The binder covers a patch of strands and loops, with a little helix, on an AIG2-like family protein from Eubacteriales. It is an 81-residue minibinder that meets this surface mainly through its first helix and second strand. All structures and outcomes here are computed predictions, and none has been tested by experiment.

Target sequence: MLIEKVFVYGSLRSGMFNYDKLLQGKVKEFKTGTIKGELFHIENKGYPAVIDGNENIVGELMDLNNFNSTLKNLDELENYKPNDNNSEYLREIVEVSLEDGSTEKAYFYKYNNKSINNKDDILTKVNTGDWLKR

Starting binder: MVTIDPKEPLEFLTPERLRRIREILERREREHPDLPKGENEVVLNDKDGEAYYLYLEDGKLFVEREDDDGERVVVLRATFD

Predicted starting complex, target first:
């Protein structure tokens, strides 16, 4: 199985600060797409969380150059550790629906509601499903 | 002063947290006037991942969780002076 794509729904989206910092020059192409979930604003932290759900969450599917090194940098940004179920986010595989009606699999970072680092988080729903329209 | 009426042990919901959550809910009412009343809520997770749903109704704060049947039940009420 070869997945070299990442779905991003927050500060890593094109035109956002962390895209410029971590992904500039690393993206072969990207497309607007959606995943199923539920999108929240973490009020005490100022950034988004996606959990399991049935709503369309807007983001960008990114085809990455130098995939292994780029993914490692994204893991560090998200504070994800592969063998640590207490990470604030967990990296998972998700199906991304694209504008042309096709689907593709990608990695994304799902909020870990069982993390001790998240236990005091105050979550409010982003009803648009789109972090840029919150 | 916050008067808290819990139906189960919810010590993680201190008066200070409840005041902050009320302020967030009141701000969201002002920022999202088109939001249906039942959709303005805060979600909290306890250390075990159990979700609690907090909302204002008539100036009072209600805390709900889901029971074993998936139905929401009120487990705490708070009023503010």
């Amino acid at each position: 199985m070869l997945i070299e794509k990442v779905f991003v729904y927050g500060s890593l989206r094109s035109g956002m600060f962390n895209y410029d910092k971590l992904l500039q020059g690393k993206v072969k192409e990207f497309k607007t797409g959606t995943i199923k979930g539920e999108l929240f604003h973490i009020e005490n932290k100022g950034y988004p969380a996606v959990i399991d759900g049935n709503e369309n969450i807007v983001g960008e599917l990114m085809d990455l150059n130098n995939f292994n090194s780029t993914l490692k940098n994204l893991d560090e940004l998200e504070n994800y550790k592969p063998n640590d179920n207490n990470s604030e986010y967990l990296r998972e595989i998700v199906e991304v629906s694209l504008e042309d009606g096709s689907t593709e699999k990608a990695y994304f970072y799902k909020y870990n509601n069982k993390s001790i680092n998240n236990k005091d988080d105050i979550l409010t729903k982003v009803n648009t499903g789109d972090w840029l329209k919150r | 002063m916050v008067t808290i009426d819990p139906k189960e042990p919810l010590e993680f919901l201190t008066p200070e947290r409840l005041r902050r959550i009320r302020e967030i809910l009141e701000r969201r009412e002002r920022e999202h006037p088109d939001l249906p009343k039942g959709e303005n809520e805060v979600v909290l997770n306890d250390k075990d991942g159990e979700a609690y749903y907090l909302y204002l109704e008539d100036g009072k704060l209600f805390v709900e969780r889901e029971d074993d049947d998936g139905e929401r039940v009120v487990v705490l009420r708070a009023t503010f002076d």

At the outset, binder I24, V42 and L44 gather around target I122. Binder V43 rests against target F40 and forms a backbone hydrogen bond with L123. From the helix, R27 makes a salt bridge with target E43, while R17 and R28 hydrogen-bond to the backbone of target D120 and K125, respectively. Each candidate carries substitutions in the binder and is compared with the working design, the best so far, which changes only when a candidate beats it.

Does the L35I candidate lose affinity for the target?

Result: Yes, predicted affinity falls sharply. Leucine and isoleucine both only graze target N127 from this binder loop, so the contacts do not explain the loss.

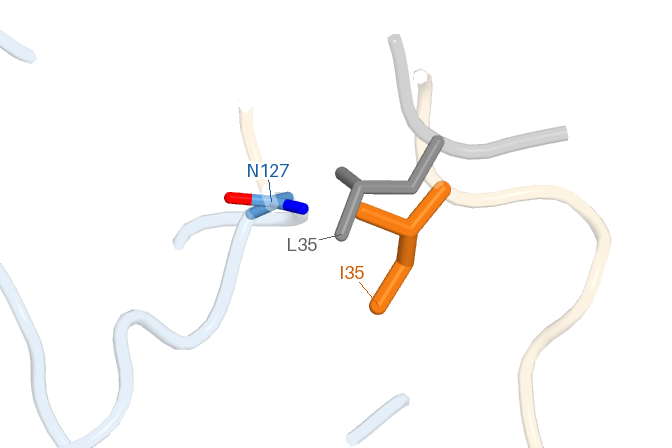
L35I near target N127, with the old side chain gray, the new one orange and target residues blue. In every panel, a dashed line is a polar contact in that particular model; the text follows the consensus of the predictions, so the two can differ.

What does D46N do to affinity for the target?

Result: It greatly reduces predicted affinity. D46, on the second strand, brushes target N113, whereas asparagine keeps no steady contact. The shapes are similar, so the lost negative charge may matter.

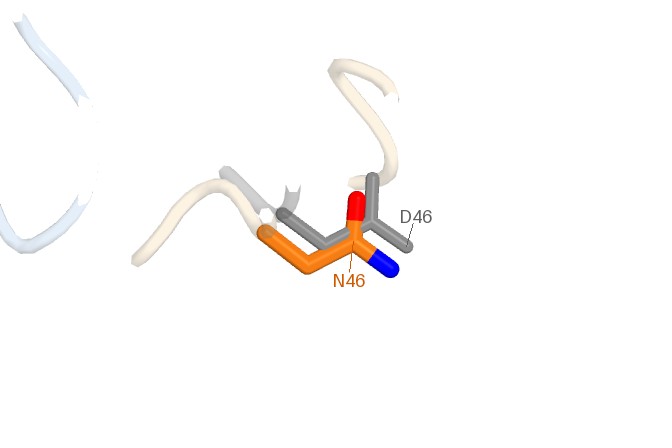
D46N, with no target residue close enough to be drawn.

Do I21E, R28E and D46T improve complementarity at the interface?

Result: No, predicted binding is far worse, and the binder cannot be placed reliably. I21 and D46 lightly touch target I122 and N113 beforehand, and R28 lies against T124 while bonding to the K125 backbone. Glutamate cannot donate that hydrogen bond, though any of the substitutions could be responsible.

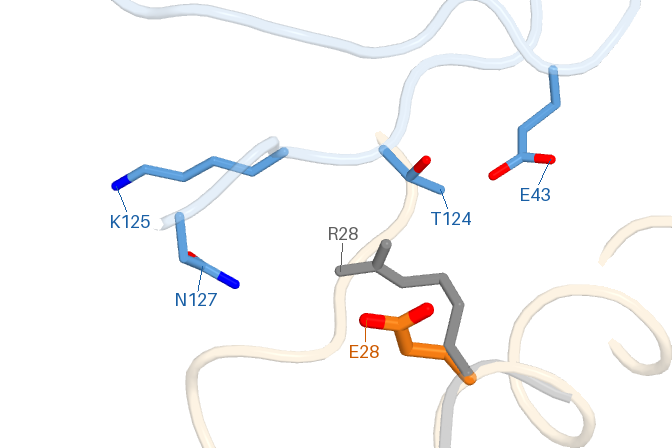
R28E laid onto the earlier design's pose, with target E43, T124, K125 and N127.

Does V42I favour binding or disfavour it?

Result: It strongly disfavours predicted binding. Valine on the second strand sits against target I122, and with isoleucine no dependable pose emerges. Both are hydrophobic and β-branched, which suggests little room for the extra carbon.

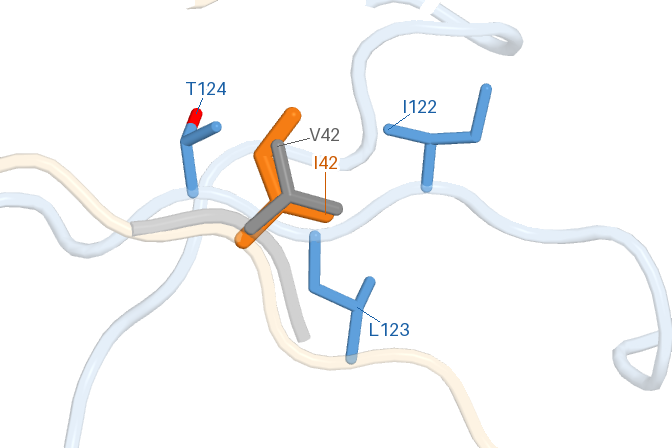
V42I laid onto the earlier design's pose, with target I122, L123 and T124.

Would adopting M1G, L35Y and E41Q improve our hit?

Result: Yes, it is a predicted improvement, and this becomes the working design. The larger Y35 settles against target N127, which leucine only grazes. Q41, on the second strand, adds K125 to glutamate's light contacts with target L123 and T124, and R17 now leans on target D120. Position 1 has no steady contact either way. The credit cannot be divided among the substitutions.

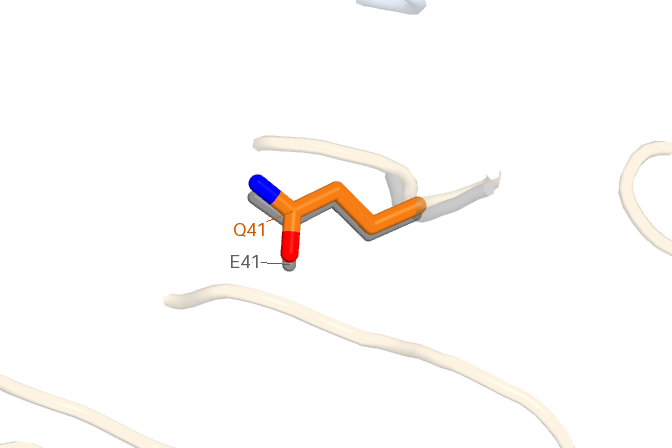
E41Q, with no target residue near enough to be shown.

Assess whether the V42L candidate is likely to gain or lose affinity.

Result: It is predicted to lose a great deal. Valine's fit against target I122 again gives way to an uncertain pose. Two larger hydrophobic residues have now fared alike, so size is probably the constraint.

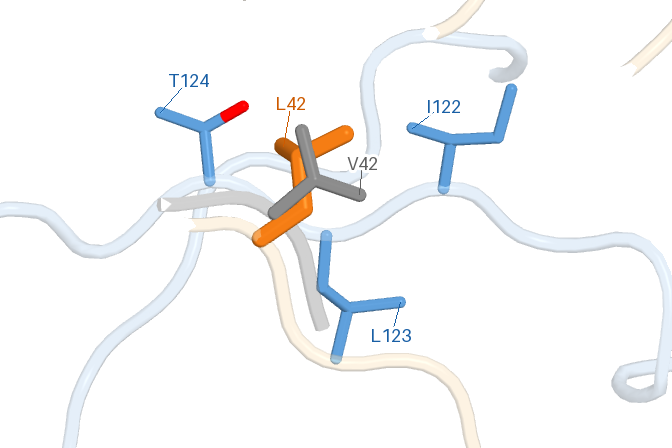
V42L beside target I122, L123 and T124.

Does the candidate with R30A and N45A lose affinity?

Result: Yes, the predicted loss is large, and the pose is unreliable. Helix residue R30 has no steady target contact, while N45, on the second strand, skims target Y111, N113, K119 and L123. Removing its amide could matter, but so could an indirect effect of R30A.

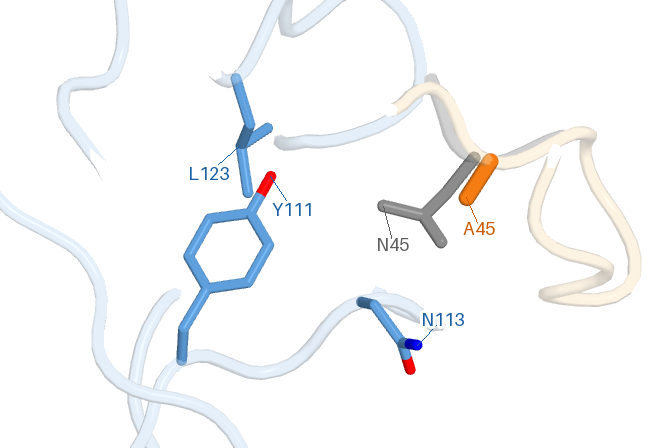
N45A with target Y111, N113 and L123.

What do Q41E, V42I and N45T do to affinity?

Result: They reduce predicted affinity steeply, leaving no trustworthy pose. Light contacts at 41 and 45 change along with the valine against target I122. V42I is damaging alone in the starting design, so this says little about the other two.

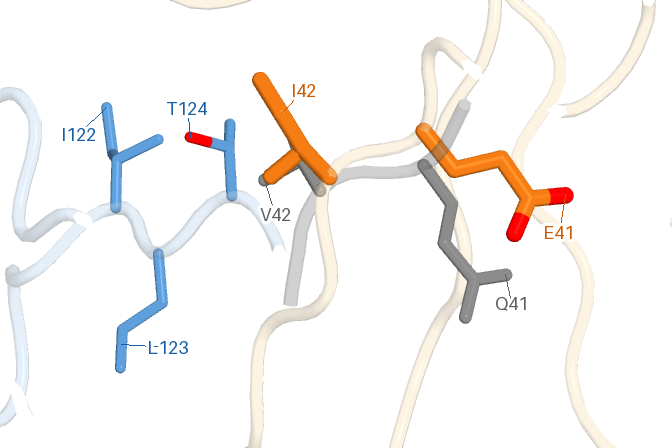
V42I and Q41E with target I122, L123 and T124.

Do R27E, E39K and D48Y improve complementarity?

Result: No, modelled binding worsens greatly, and the binder's position is uncertain. R27E turns the salt-bridge partner of target E43 into a like charge, a plausible cause. Loop residues E39 and D48, which only brush target N127 and K114, also lose their negative charges and may contribute.

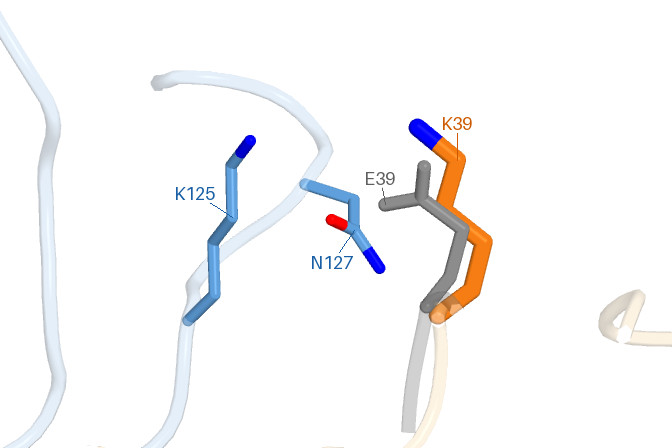
E39K near target K125 and N127.

Do R28L, V43Y and N45E favour binding or disfavour it?

Result: They heavily disfavour predicted binding, with no credible pose. Leucine cannot make R28's hydrogen bond to target K125, tyrosine may crowd target F40 where valine fits, and glutamate brings charge to N45's spot near target Y111. These possibilities cannot be separated.

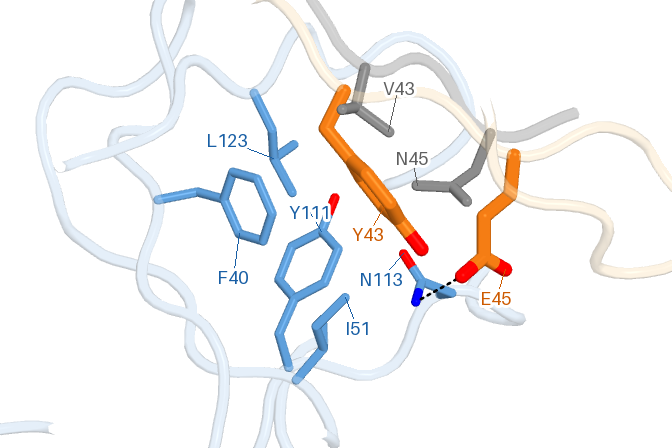
V43Y and N45E with target F40, I51, Y111, N113 and L123.

Would swapping the working design for the Y35M and L44Y candidate improve our hit?

Result: No, it is a major predicted setback, and the binder adopts a different pose. M35 loses tyrosine's contact with target N127. Y44 leaves target I122, where leucine sits, for target N44, K45 and G46. The ring may be too bulky for the original site, though it is not tested alone.

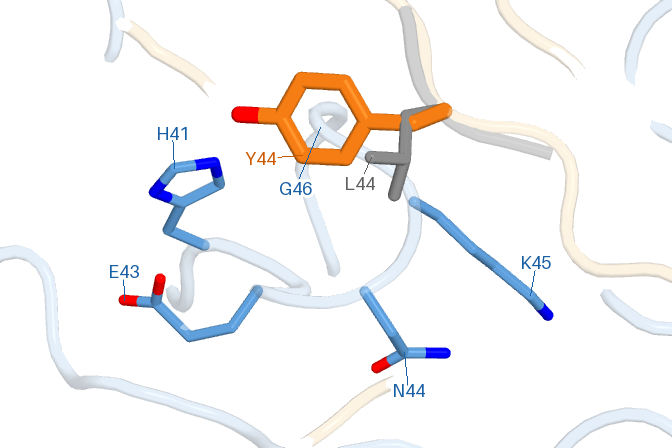
L44Y, with the old binder laid onto the new pose, beside target H41, E43, N44, K45 and G46.

Assess whether R17Y, Q41S and N45V are likely to gain or lose affinity.

Result: A large loss is expected, and the pose is unresolved. R17 lies against target D120 and bonds to its backbone, a role tyrosine may fill poorly. Serine and valine also replace lightly contacting amides at 41 and 45, so the cause remains open.

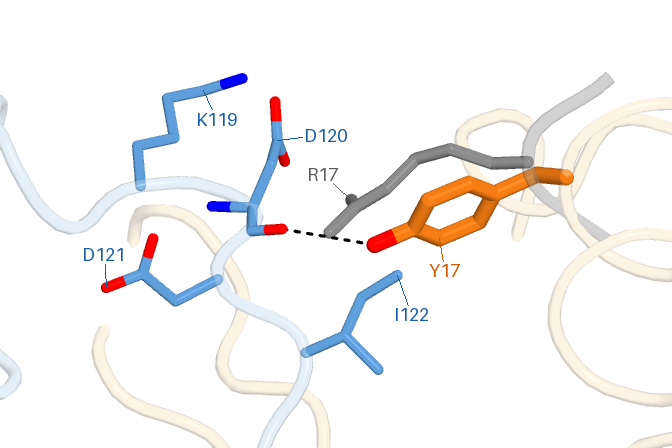
R17Y with target K119, D120, D121 and I122.

Does the candidate with R27K, E39S and D48Y lose affinity?

Result: Yes, predicted affinity drops sharply. Lysine keeps the positive charge but loses the salt bridge to target E43, hinting that arginine's reach matters. R17 also stops resting against target D120. S39 and Y48 brush target N127 and K114 as before, but cannot be cleared of blame.

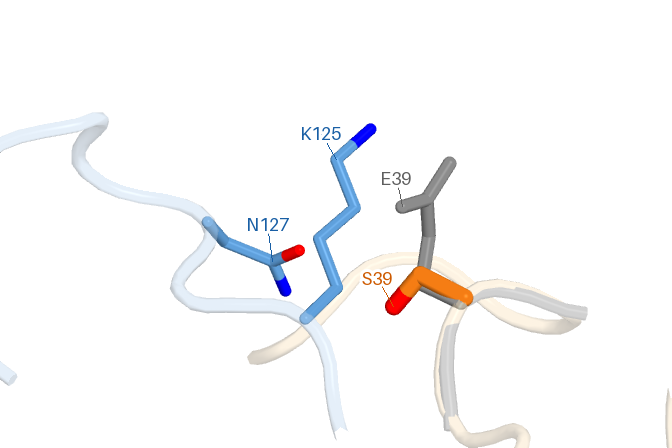
E39S near target K125 and N127.

What does Y53R do to affinity?

Result: It raises predicted affinity, and joins the working design. Tyrosine on the third strand has no steady target contact, whereas arginine forms a salt bridge with target E38. The backbones of binder E39 and Q41 gain hydrogen bonds to target N127 and K125, and V43 now nestles against target L123. These gains apparently outweigh the nearby like charge of target K125 and R17's looser contact with D120.

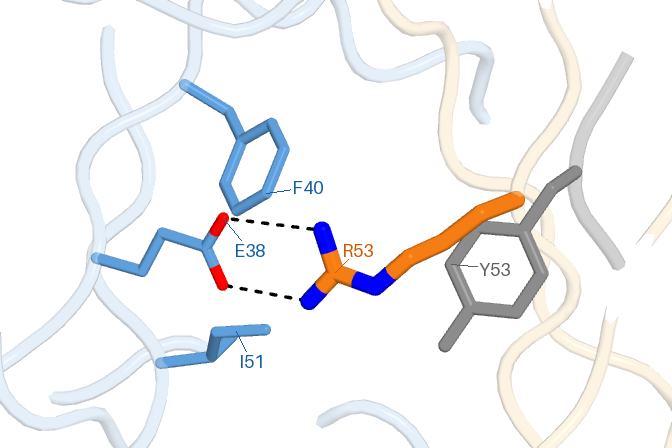
Y53R with target E38, F40 and I51.

Do Y35I and L44V improve complementarity?

Result: Yes, predicted binding improves, and both are carried forward. The smaller side chains keep the same partners, target N127 and I122, so the contacts do not explain the gain. Valine's preference for strands may help. Isoleucine at 35 fares badly in the starting design, so its effect may depend on the surrounding sequence.

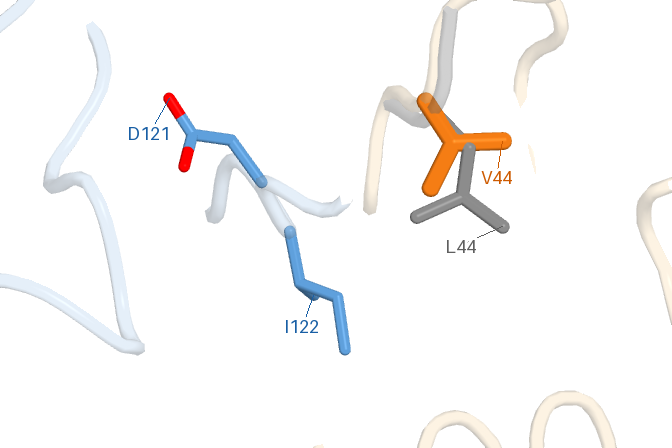
L44V beside target D121 and I122.

Does A51L favour binding or disfavour it?

Result: Neither, it seems, as predicted binding is about the same. Leucine reaches from the third strand to target N113, where alanine has no steady contact. Binder N45 also closes on N113 and hydrogen-bonds to target Y111. Added contacts need not bring a gain, and A51 stays.

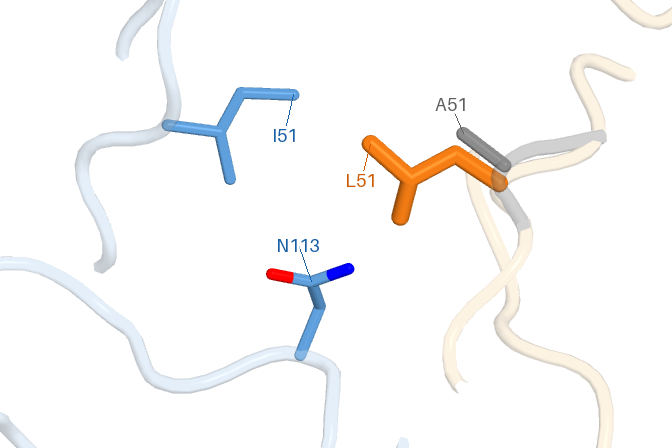
A51L with target I51 and N113.

Would adopting D48E improve our hit?

Result: No, it is predicted to be a lateral change, so D48 stays. Both acids just graze target K114, and the loop seems to tolerate extra length with the charge preserved.

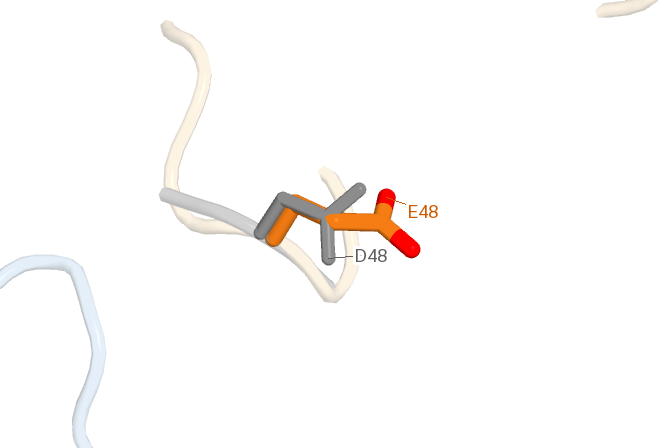
D48E, with no target residue close enough to appear.

Assess whether N45S and R53Y are likely to gain or lose affinity.

Result: They are predicted to lose heavily. Tyrosine only brushes target E38, removing the salt bridge, and V43 loses its close fit with target L123. Serine keeps light contact with target N113 and K119 but not Y111 or L123. Undoing Y53R probably accounts for some of the loss, and N45S may add to it.

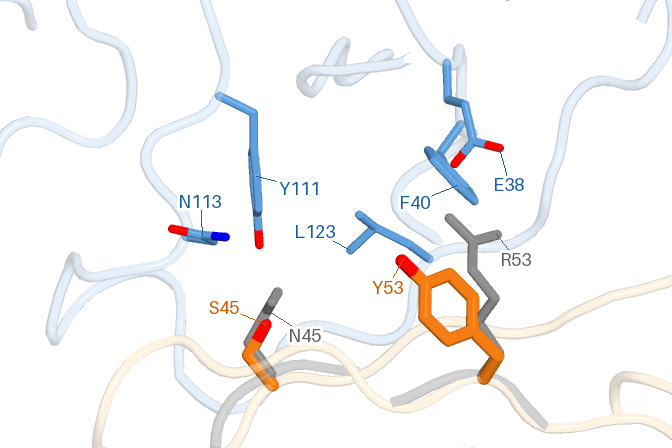
N45S and R53Y with target E38, F40, Y111, N113 and L123.

The best design overall carries M1G, L35I, E41Q, L44V and Y53R. It is predicted to bind far better than the start, with a confidently modelled interface.

Final binder: GVTIDPKEPLEFLTPERLRRIREILERREREHPDIPKGENQVVVNDKDGEAYRLYLEDGKLFVEREDDDGERVVVLRATFD

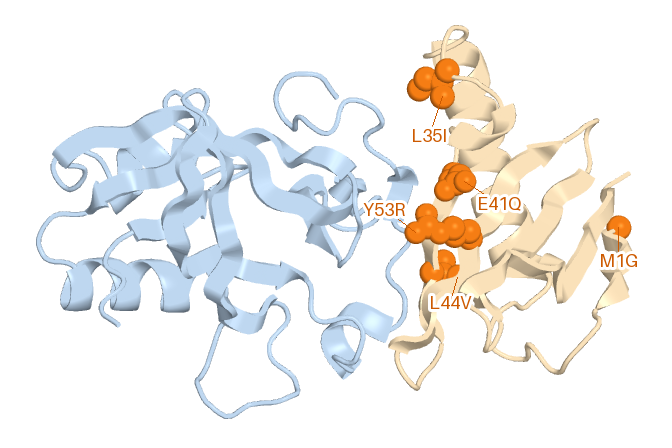
The final complex, with the target pale blue, the binder pale orange and side chains that differ from the start as orange spheres.

The predictions favour a binder that surrounds target I122 with aliphatic side chains, here I21, I24, V42 and V44. Its second strand pairs with the target backbone, Q41 with K125 and V43 with L123, while V43 also covers target F40 and I35 rests against target N127.

Around this core they favour arginines: R53 for target E38, R27 for target E43, R17 for the backbone of target D120 and D121, and R28 for that of K125. Only R53 is supported by a substitution made alone.

The predictions argue against enlarging V42 or neutralising D46 and, less firmly because other substitutions accompany them, against aromatic rings at 43 and 44 or replacing N45.